The site on this PRC-barrel domain-containing protein from Sphingomonadaceae posed an awkward chemical problem: how do you grip a glycine-rich loop that combines greasy side chains with exposed polar backbone? A 72-residue helical minibinder was changed one residue at a time against it. All structures and outcomes here were computed, so they are predictions of binding rather than measurements.

Target: MMDTHVAPLADAPEGIDPVQRLISSKRIEGTPVFDRYGKKIGAIHSVMIEKVSGQATHAVLTFGGFLGLGTRAYPIPWPMLTYDSKERGYCLDLKREDVEDAPYMTLDRADRPQLTQEPAYRHWDEYL

Starting binder: SMMEEFKALQEEALEEYPLAELKRMVSDEEYVKRSLDDFLNGNVTPEEEAAFVAENERFKALVYRLAEEEAQ

Predicted complex (target, then binder):
């Protein structure tokens, strides 16, 4: 089964079956994320869904931590992610360091309903 | 360095968890392996990974010793 249909796209090619544009959130969770050079940055922890529209707005990228302490969470806008079937993961057109040096949050704050303009969320506004 | 960060997280664990709980955590080999893999995140060679494995074995021994002393 090809995973090429999991990427968020602004424009879908004509003729694609609408069902083939769907993916289970469980298949997204745990999927690795790579930088523009193929270096692993981390993995998708979860996807933030805007409650009114049902739209996936961000993927929560996580890495680091040990024994449940110190995990960094980066809420990456969903449109910035592109699925790569060869890597079997998502790619960002950024250097790994650009993500690692960005503002981040603890995992529990990144997973709760978003009601504020956190620096970790706003950082990516200029990339859109 | 990554090793300095790793040791800092080990020290934080000694502060954050009751020793009995920490002992159970470090005793769970699958949990420890997953947790270590998350920390390393593909950033190390096999030789470098071995250093972290060895350091964690020293940490595990420390936790066991401290937990034994507390139970006495």
């Amino acid at each position: 089964m090809m995973d090429t249909h999991v990427a968020p796209l602004a424009d879908a090619p004509e003729g694609i079956d609408p069902v083939q544009r769907l993916i289970s959130s469980k298949r997204i969770e745990g999927t690795p994320v790579f930088d523009r050079y193929g270096k692993k940055i981390g993995a998708i922890h979860s996807v933030m869904i805007e409650k009114v529209s049902g739209q996936a707005t961000h993927a929560v990228l996580t890495f680091g931590g040990f024994l449940g302490l110190g995990t960094r969470a980066y809420p990456i806008p969903w449109p910035m992610l592109t699925y790569d079937s060869k890597e079997r993961g998502y790619c960002l057109d950024l250097k790994r360091e650009d993500v690692e040096d960005a503002p981040y949050m603890t995992l529990d704050r990144a997973d709760r309903p978003q009601l504020t303009q956190e620096p970790a969320y706003r950082h990516w506004d200029e990339y859109l | 360095s990554m090793m300095e960060e790793f040791k800092a997280l080990q020290e934080e664990a000694l502060e954050e968890y009751p020793l009995a709980e920490l002992k159970r955590m470090v005793s769970d080999e699958e949990y420890v392996k997953r947790s270590l893999d998350d920390f390393l995140n593909g950033n190390v060679t096999p030789e470098e990974e071995a250093a972290f494995v060895a350091e964690n074995e020293r940490f595990k021994a420390l936790v066991y010793r401290l937990a034994e002393e507390e139970a006495q």

At the start, the binder's helices surrounded the target loop's Phe66, Leu67 and Leu69. Each change was made to the baseline, meaning the best binder so far.

### Round 1: Phe59→Asp

The binder's Phe59, in helix 4, only grazed target Leu67. With aspartate there, the design scored far below the baseline and could not be placed reliably on the target. The ring probably supported the binder's own core, where a charge would be costly.

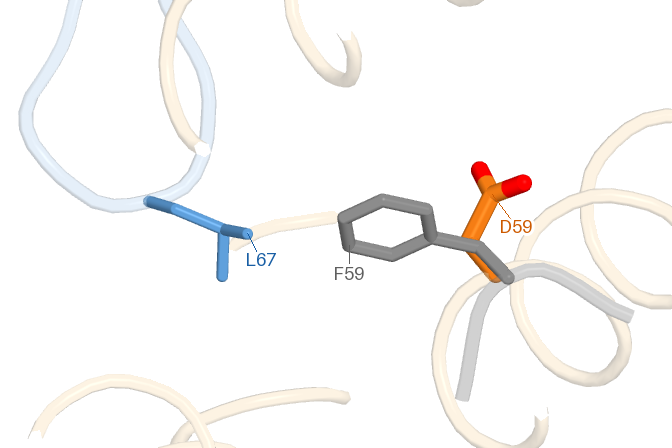
Phe59→Asp overlaid on the baseline pose near target Leu67, with the old side chain gray, the new one orange and target residues blue. Only one of the repeated predictions is pictured each time, with dashes for its possible hydrogen bonds; the text goes by what most predictions agree on, which may be fewer bonds.

### Round 2: Leu9→Asn

Leu9, in binder helix 1, rested against target Gly65, Phe66 and Leu69. Asparagine scored below the baseline. It still touched Phe66 and hydrogen-bonded to the backbone of Phe66 and Leu69, but those bonds apparently did not repay the loss of hydrophobic cover.

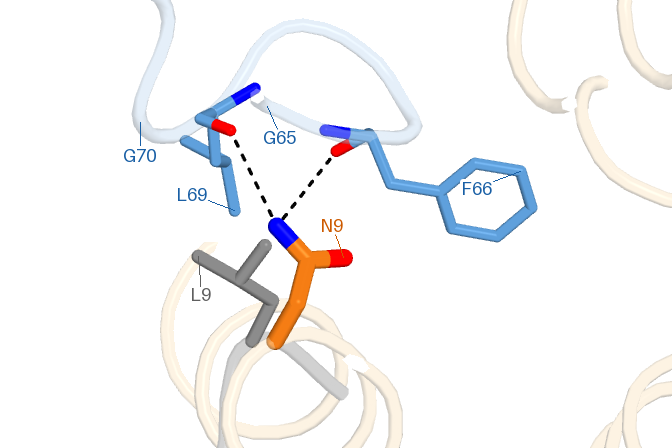
Leu9→Asn with target Gly65, Phe66, Leu69 and Gly70.

### Round 3: Leu9→Tyr

The same leucine, lying across the target loop, next became tyrosine. This scored above the baseline and was carried forward. Tyr9 kept leucine's partners, while binder Tyr31 gained a hydrogen bond to the target's Gly68 backbone, and binder Asp38 bonded to target Thr62 and met Phe63. The broader ring may have seated the whole loop better.

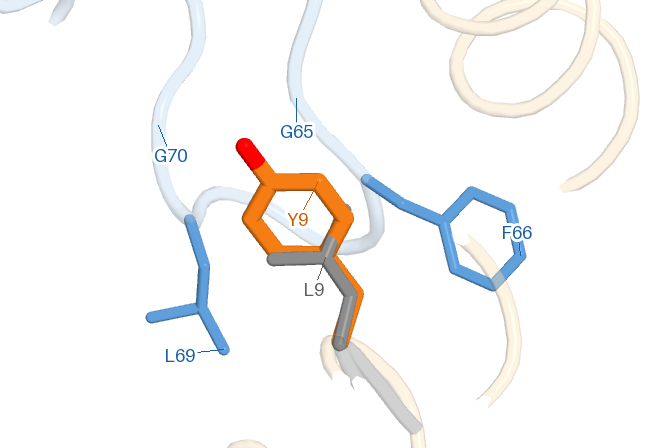
Leu9→Tyr with target Gly65, Phe66, Leu69 and Gly70, the old binder overlaid on the new pose.

### Round 4: Asp38→Ile

In binder helix 3, Asp38 hydrogen-bonded to target Thr62, touched Phe63 and paired backbone to backbone with Gly64. The change scored below the baseline. Isoleucine retained only the Phe63 contact, suggesting that this strand edge needed a polar partner.

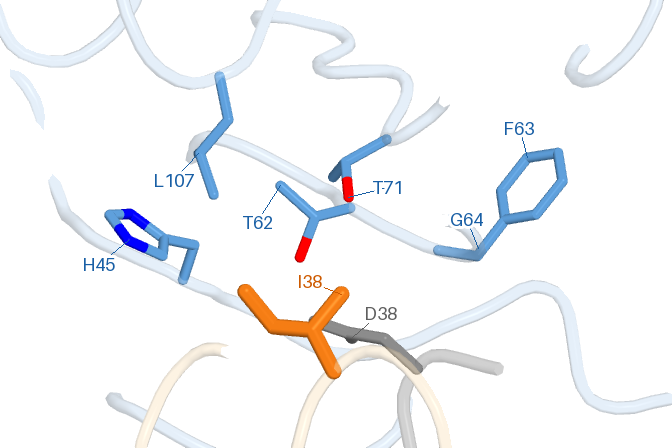
Asp38→Ile with target residues including Thr62, Phe63 and Gly64.

### Round 5: Phe39→Lys

Next along the binder, Phe39 lay against target Gly65. Lysine dropped the design far below the baseline, leaving no trustworthy model of the complex. A long, charged side chain may have been hard to bury against the loop, though there were no contacts to confirm this.

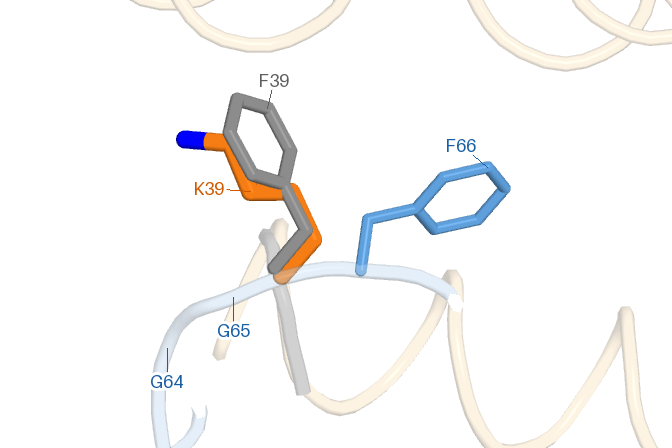
Phe39→Lys with target Gly64, Gly65 and Phe66.

### Round 6: Asn43→Asp

Asn43, in a binder loop, had only a marginal contact with target Arg96 in this baseline. Aspartate scored about level and was not kept. It formed a salt bridge with Arg96, but water competes well for exposed charges, which could explain why that brought no clear benefit.

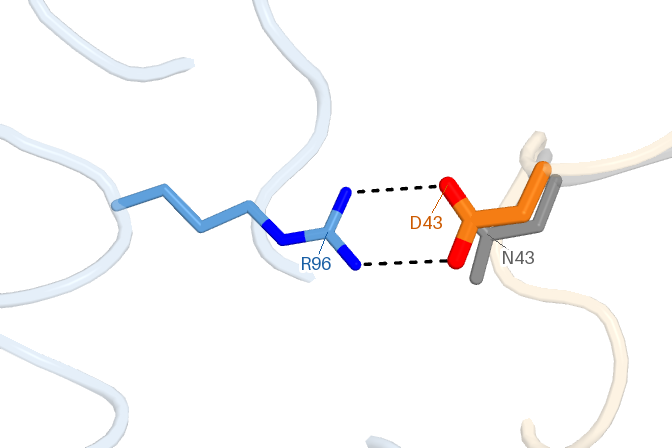
Asn43→Asp with target Arg96.

### Round 7: Arg34→Lys

From binder helix 3, Arg34 brushed target Glu29, Gly30 and His45. The lysine version came in below the baseline. It held no stable target contact, and binder Asp38 lost target Thr62 and Phe63. Positive charge alone seemed insufficient, and arginine's reach or flat guanidinium group may have helped position the helix.

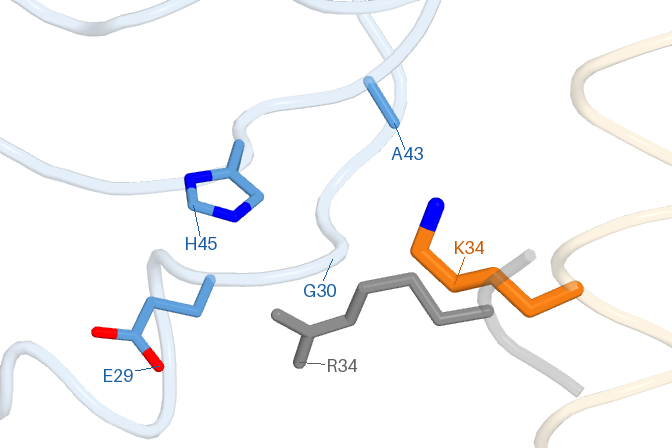
Arg34→Lys with target Glu29, Gly30, Ala43 and His45.

### Round 8: Ser35→Tyr

The binder's Ser35, also in helix 3, touched target Phe66 and hydrogen-bonded to the Leu67 backbone. Tyrosine scored far below the baseline. It contacted both residues but lost the hydrogen bond, and binder Tyr31 lost its bond to target Gly68. The ring was probably too bulky for such a close approach.

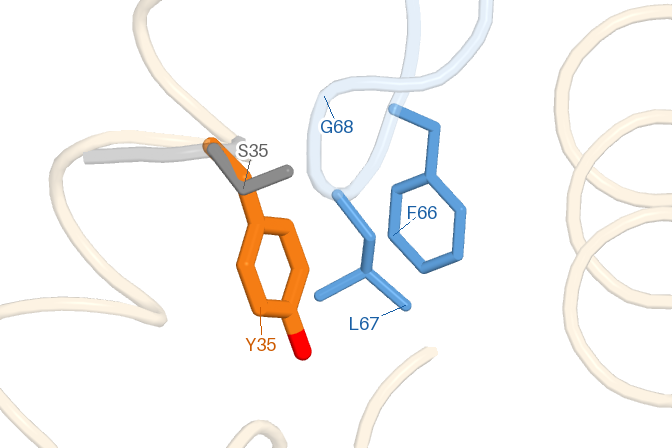
Ser35→Tyr with target Phe66, Leu67 and Gly68.

### Round 9: Tyr31→Glu

A turn earlier in that helix, Tyr31 covered target Leu67 and bonded to the Gly68 backbone. Swapping in glutamate put the design below the baseline. Neither contact persisted, presumably because a shorter, charged side chain made a poor neighbor for leucine.

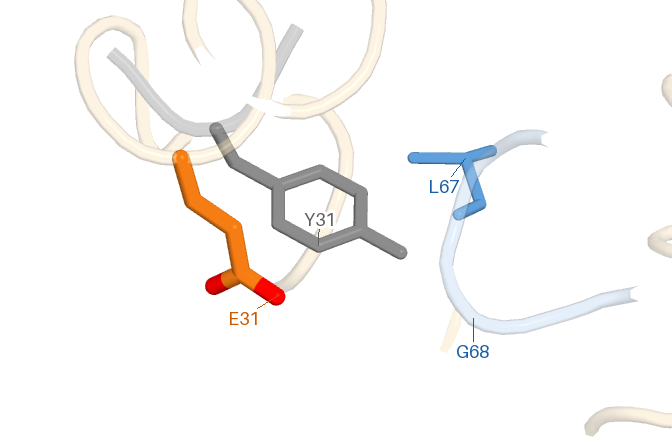
Tyr31→Glu with target Leu67 and Gly68.

### Round 10: Leu36→Tyr

Leu36, in binder helix 3, just reached target Phe66. The tyrosine variant scored far below the baseline. Its ring pressed against Phe66, but binder Asn56 lost contact with that same residue. The added bulk may have crowded the pocket between helices 3 and 4.

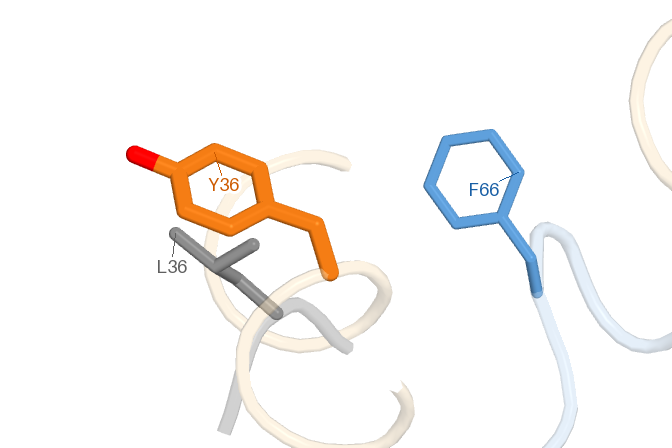
Leu36→Tyr with target Phe66.

### Round 11: Glu12→Gln

Glu12, in binder helix 1, leaned on target Leu69. Glutamine roughly tied with the baseline, which stayed in place. The Leu69 contact survived, so it likely depended on the carbon stem that both side chains share. A new salt bridge between binder Glu30 and target Lys26 brought no evident gain.

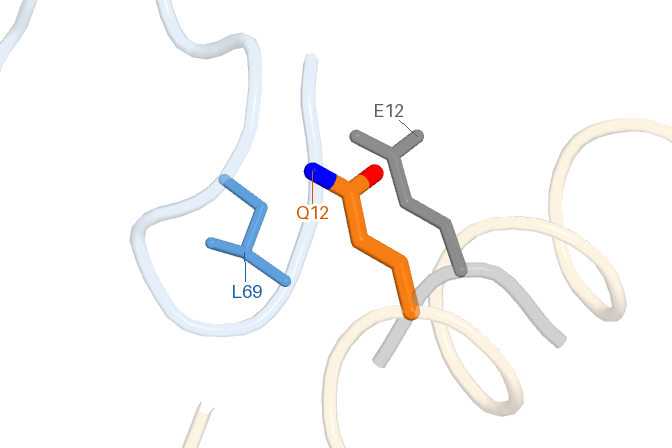
Glu12→Gln with target Leu69.

### Round 12: Leu36→Ser

Binder Leu36, at the fringe of target Phe66, was then made smaller and polar. The result scored below the baseline. Serine still skimmed Phe66, and binder Asn56 again lost its contact there. Together with the tyrosine result, this suggested that a medium-sized hydrophobic residue helped shape the pocket.

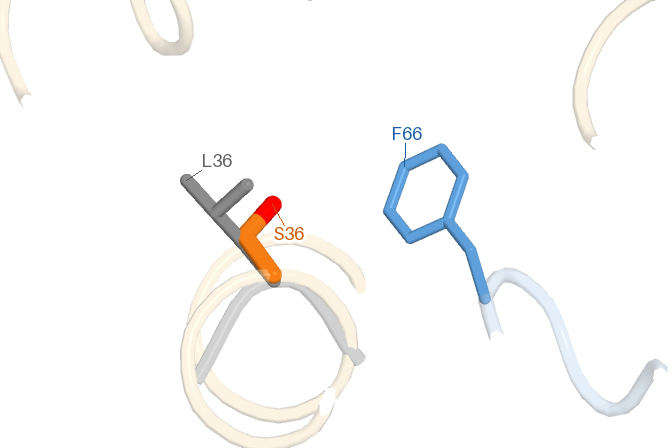
Leu36→Ser with target Phe66.

### Round 13: Arg34→Glu

This change reversed the charge of binder Arg34, which lightly touched target Glu29, Gly30 and His45. It scored below the baseline. As with lysine, no lasting contact remained, and binder Asp38 let go of target Thr62 and Phe63. Since opposite charges caused the same losses, the absence of arginine was a likelier cause than repulsion alone.

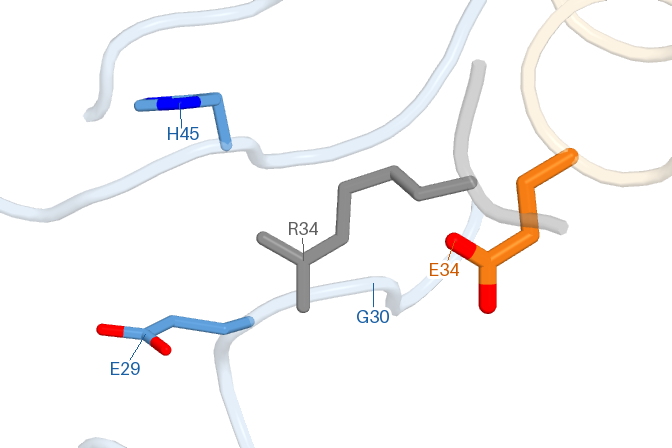
Arg34→Glu with target Glu29, Gly30 and His45.

### Round 14: Phe39→Thr

The binder's Phe39 ring, resting on target Gly65, gave way to threonine. This design scored above the baseline and replaced it. Thr39 hydrogen-bonded to the Gly65 backbone, while binder Ser35 and Asp38 gained packing against target Leu67 and Thr62, respectively, although binder Tyr31 lost its bond to target Gly68. Unlike lysine, a small neutral side chain probably let helix 3 settle closer while satisfying exposed backbone.

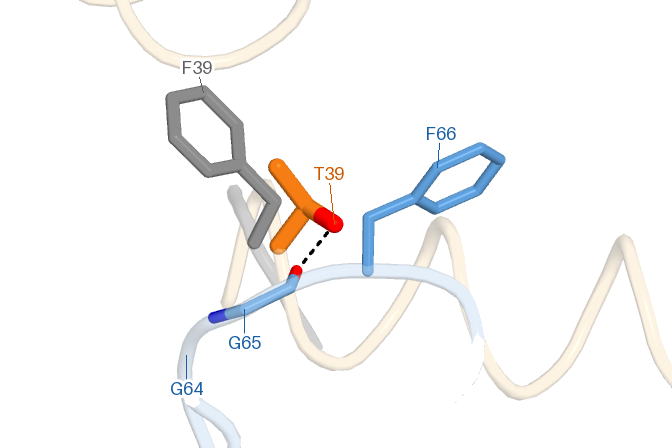
Phe39→Thr with target Gly64, Gly65 and Phe66.

### Round 15: Phe6→Met

In binder helix 1, Phe6 sat against target Phe66. Methionine landed far below the new baseline. It still reached Phe66, but packing was lost between binder Glu16 and target Leu69, and between binder Ser35 and target Leu67. A rigid ring may have held the loop in a way that a flexible chain could not.

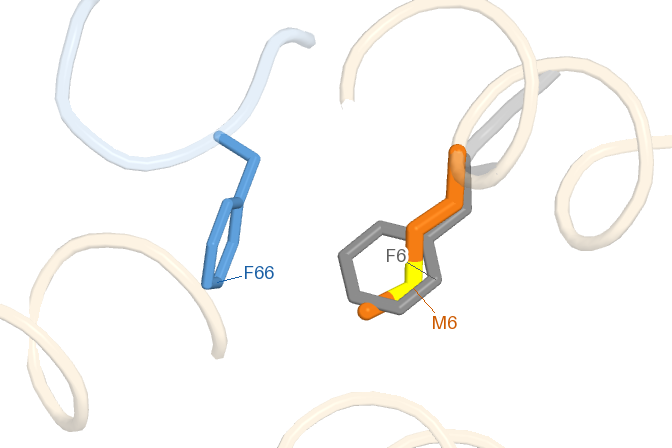
Phe6→Met with target Phe66, the old binder overlaid on the new pose.

### Round 16: Ala13→Leu

Ala13, also in binder helix 1, made glancing contact with target Leu67 and Leu69. Leucine scored far below the baseline, and no dependable binding arrangement emerged. Alanine's small size plausibly left room for the loop or for the binder's own helices.

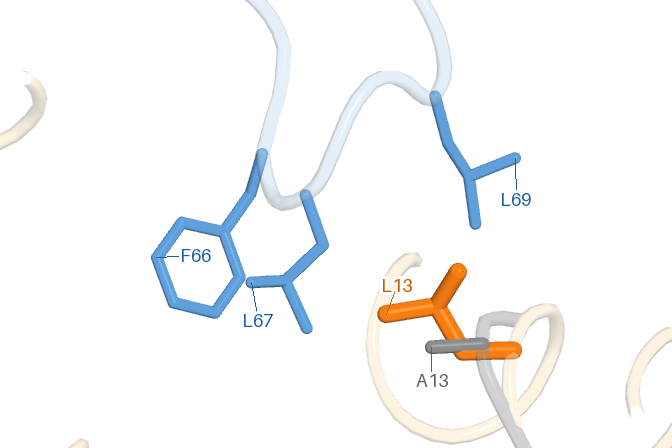
Ala13→Leu overlaid on the baseline pose with target Phe66, Leu67 and Leu69.

### The resulting design

The best design carried Leu9→Tyr + Phe39→Thr and scored far above the start, with a confidently predicted interface.

Final binder: SMMEEFKAYQEEALEEYPLAELKRMVSDEEYVKRSLDDTLNGNVTPEEEAAFVAENERFKALVYRLAEEEAQ

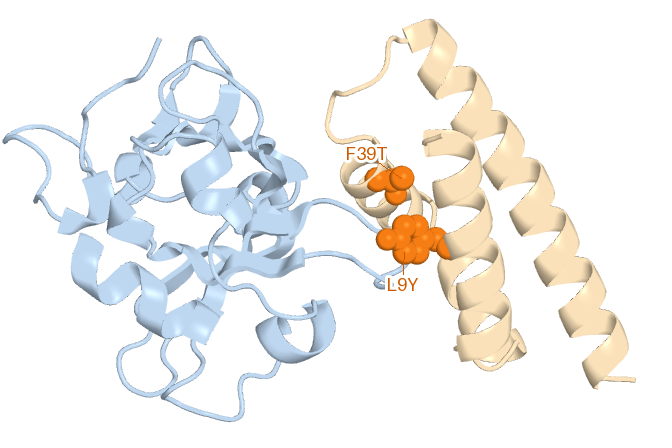
The final complex, with the target pale blue, the binder pale orange and the side chains of Leu9→Tyr + Phe39→Thr as orange spheres.

The predictions favored a hydrophobic cradle for target Phe66, Leu67 and Leu69, built from aromatic residues at binder positions 6, 9 and 31 and a leucine at 36. Along the target's loop backbone and neighboring strand, they favored short hydrogen-bonding residues on the binder: Ser35, Asp38 and Thr39, apparently supported by Arg34.

Extra peripheral salt bridges offered no clear predicted gain. The changes to avoid on the binder were added bulk at 13, 35 or 36, small polar residues at 9 or 36, acids at 31 or 59, and lysine at 39. Even residues that hardly met the target, such as binder Ala13 and Phe59, were best left in place.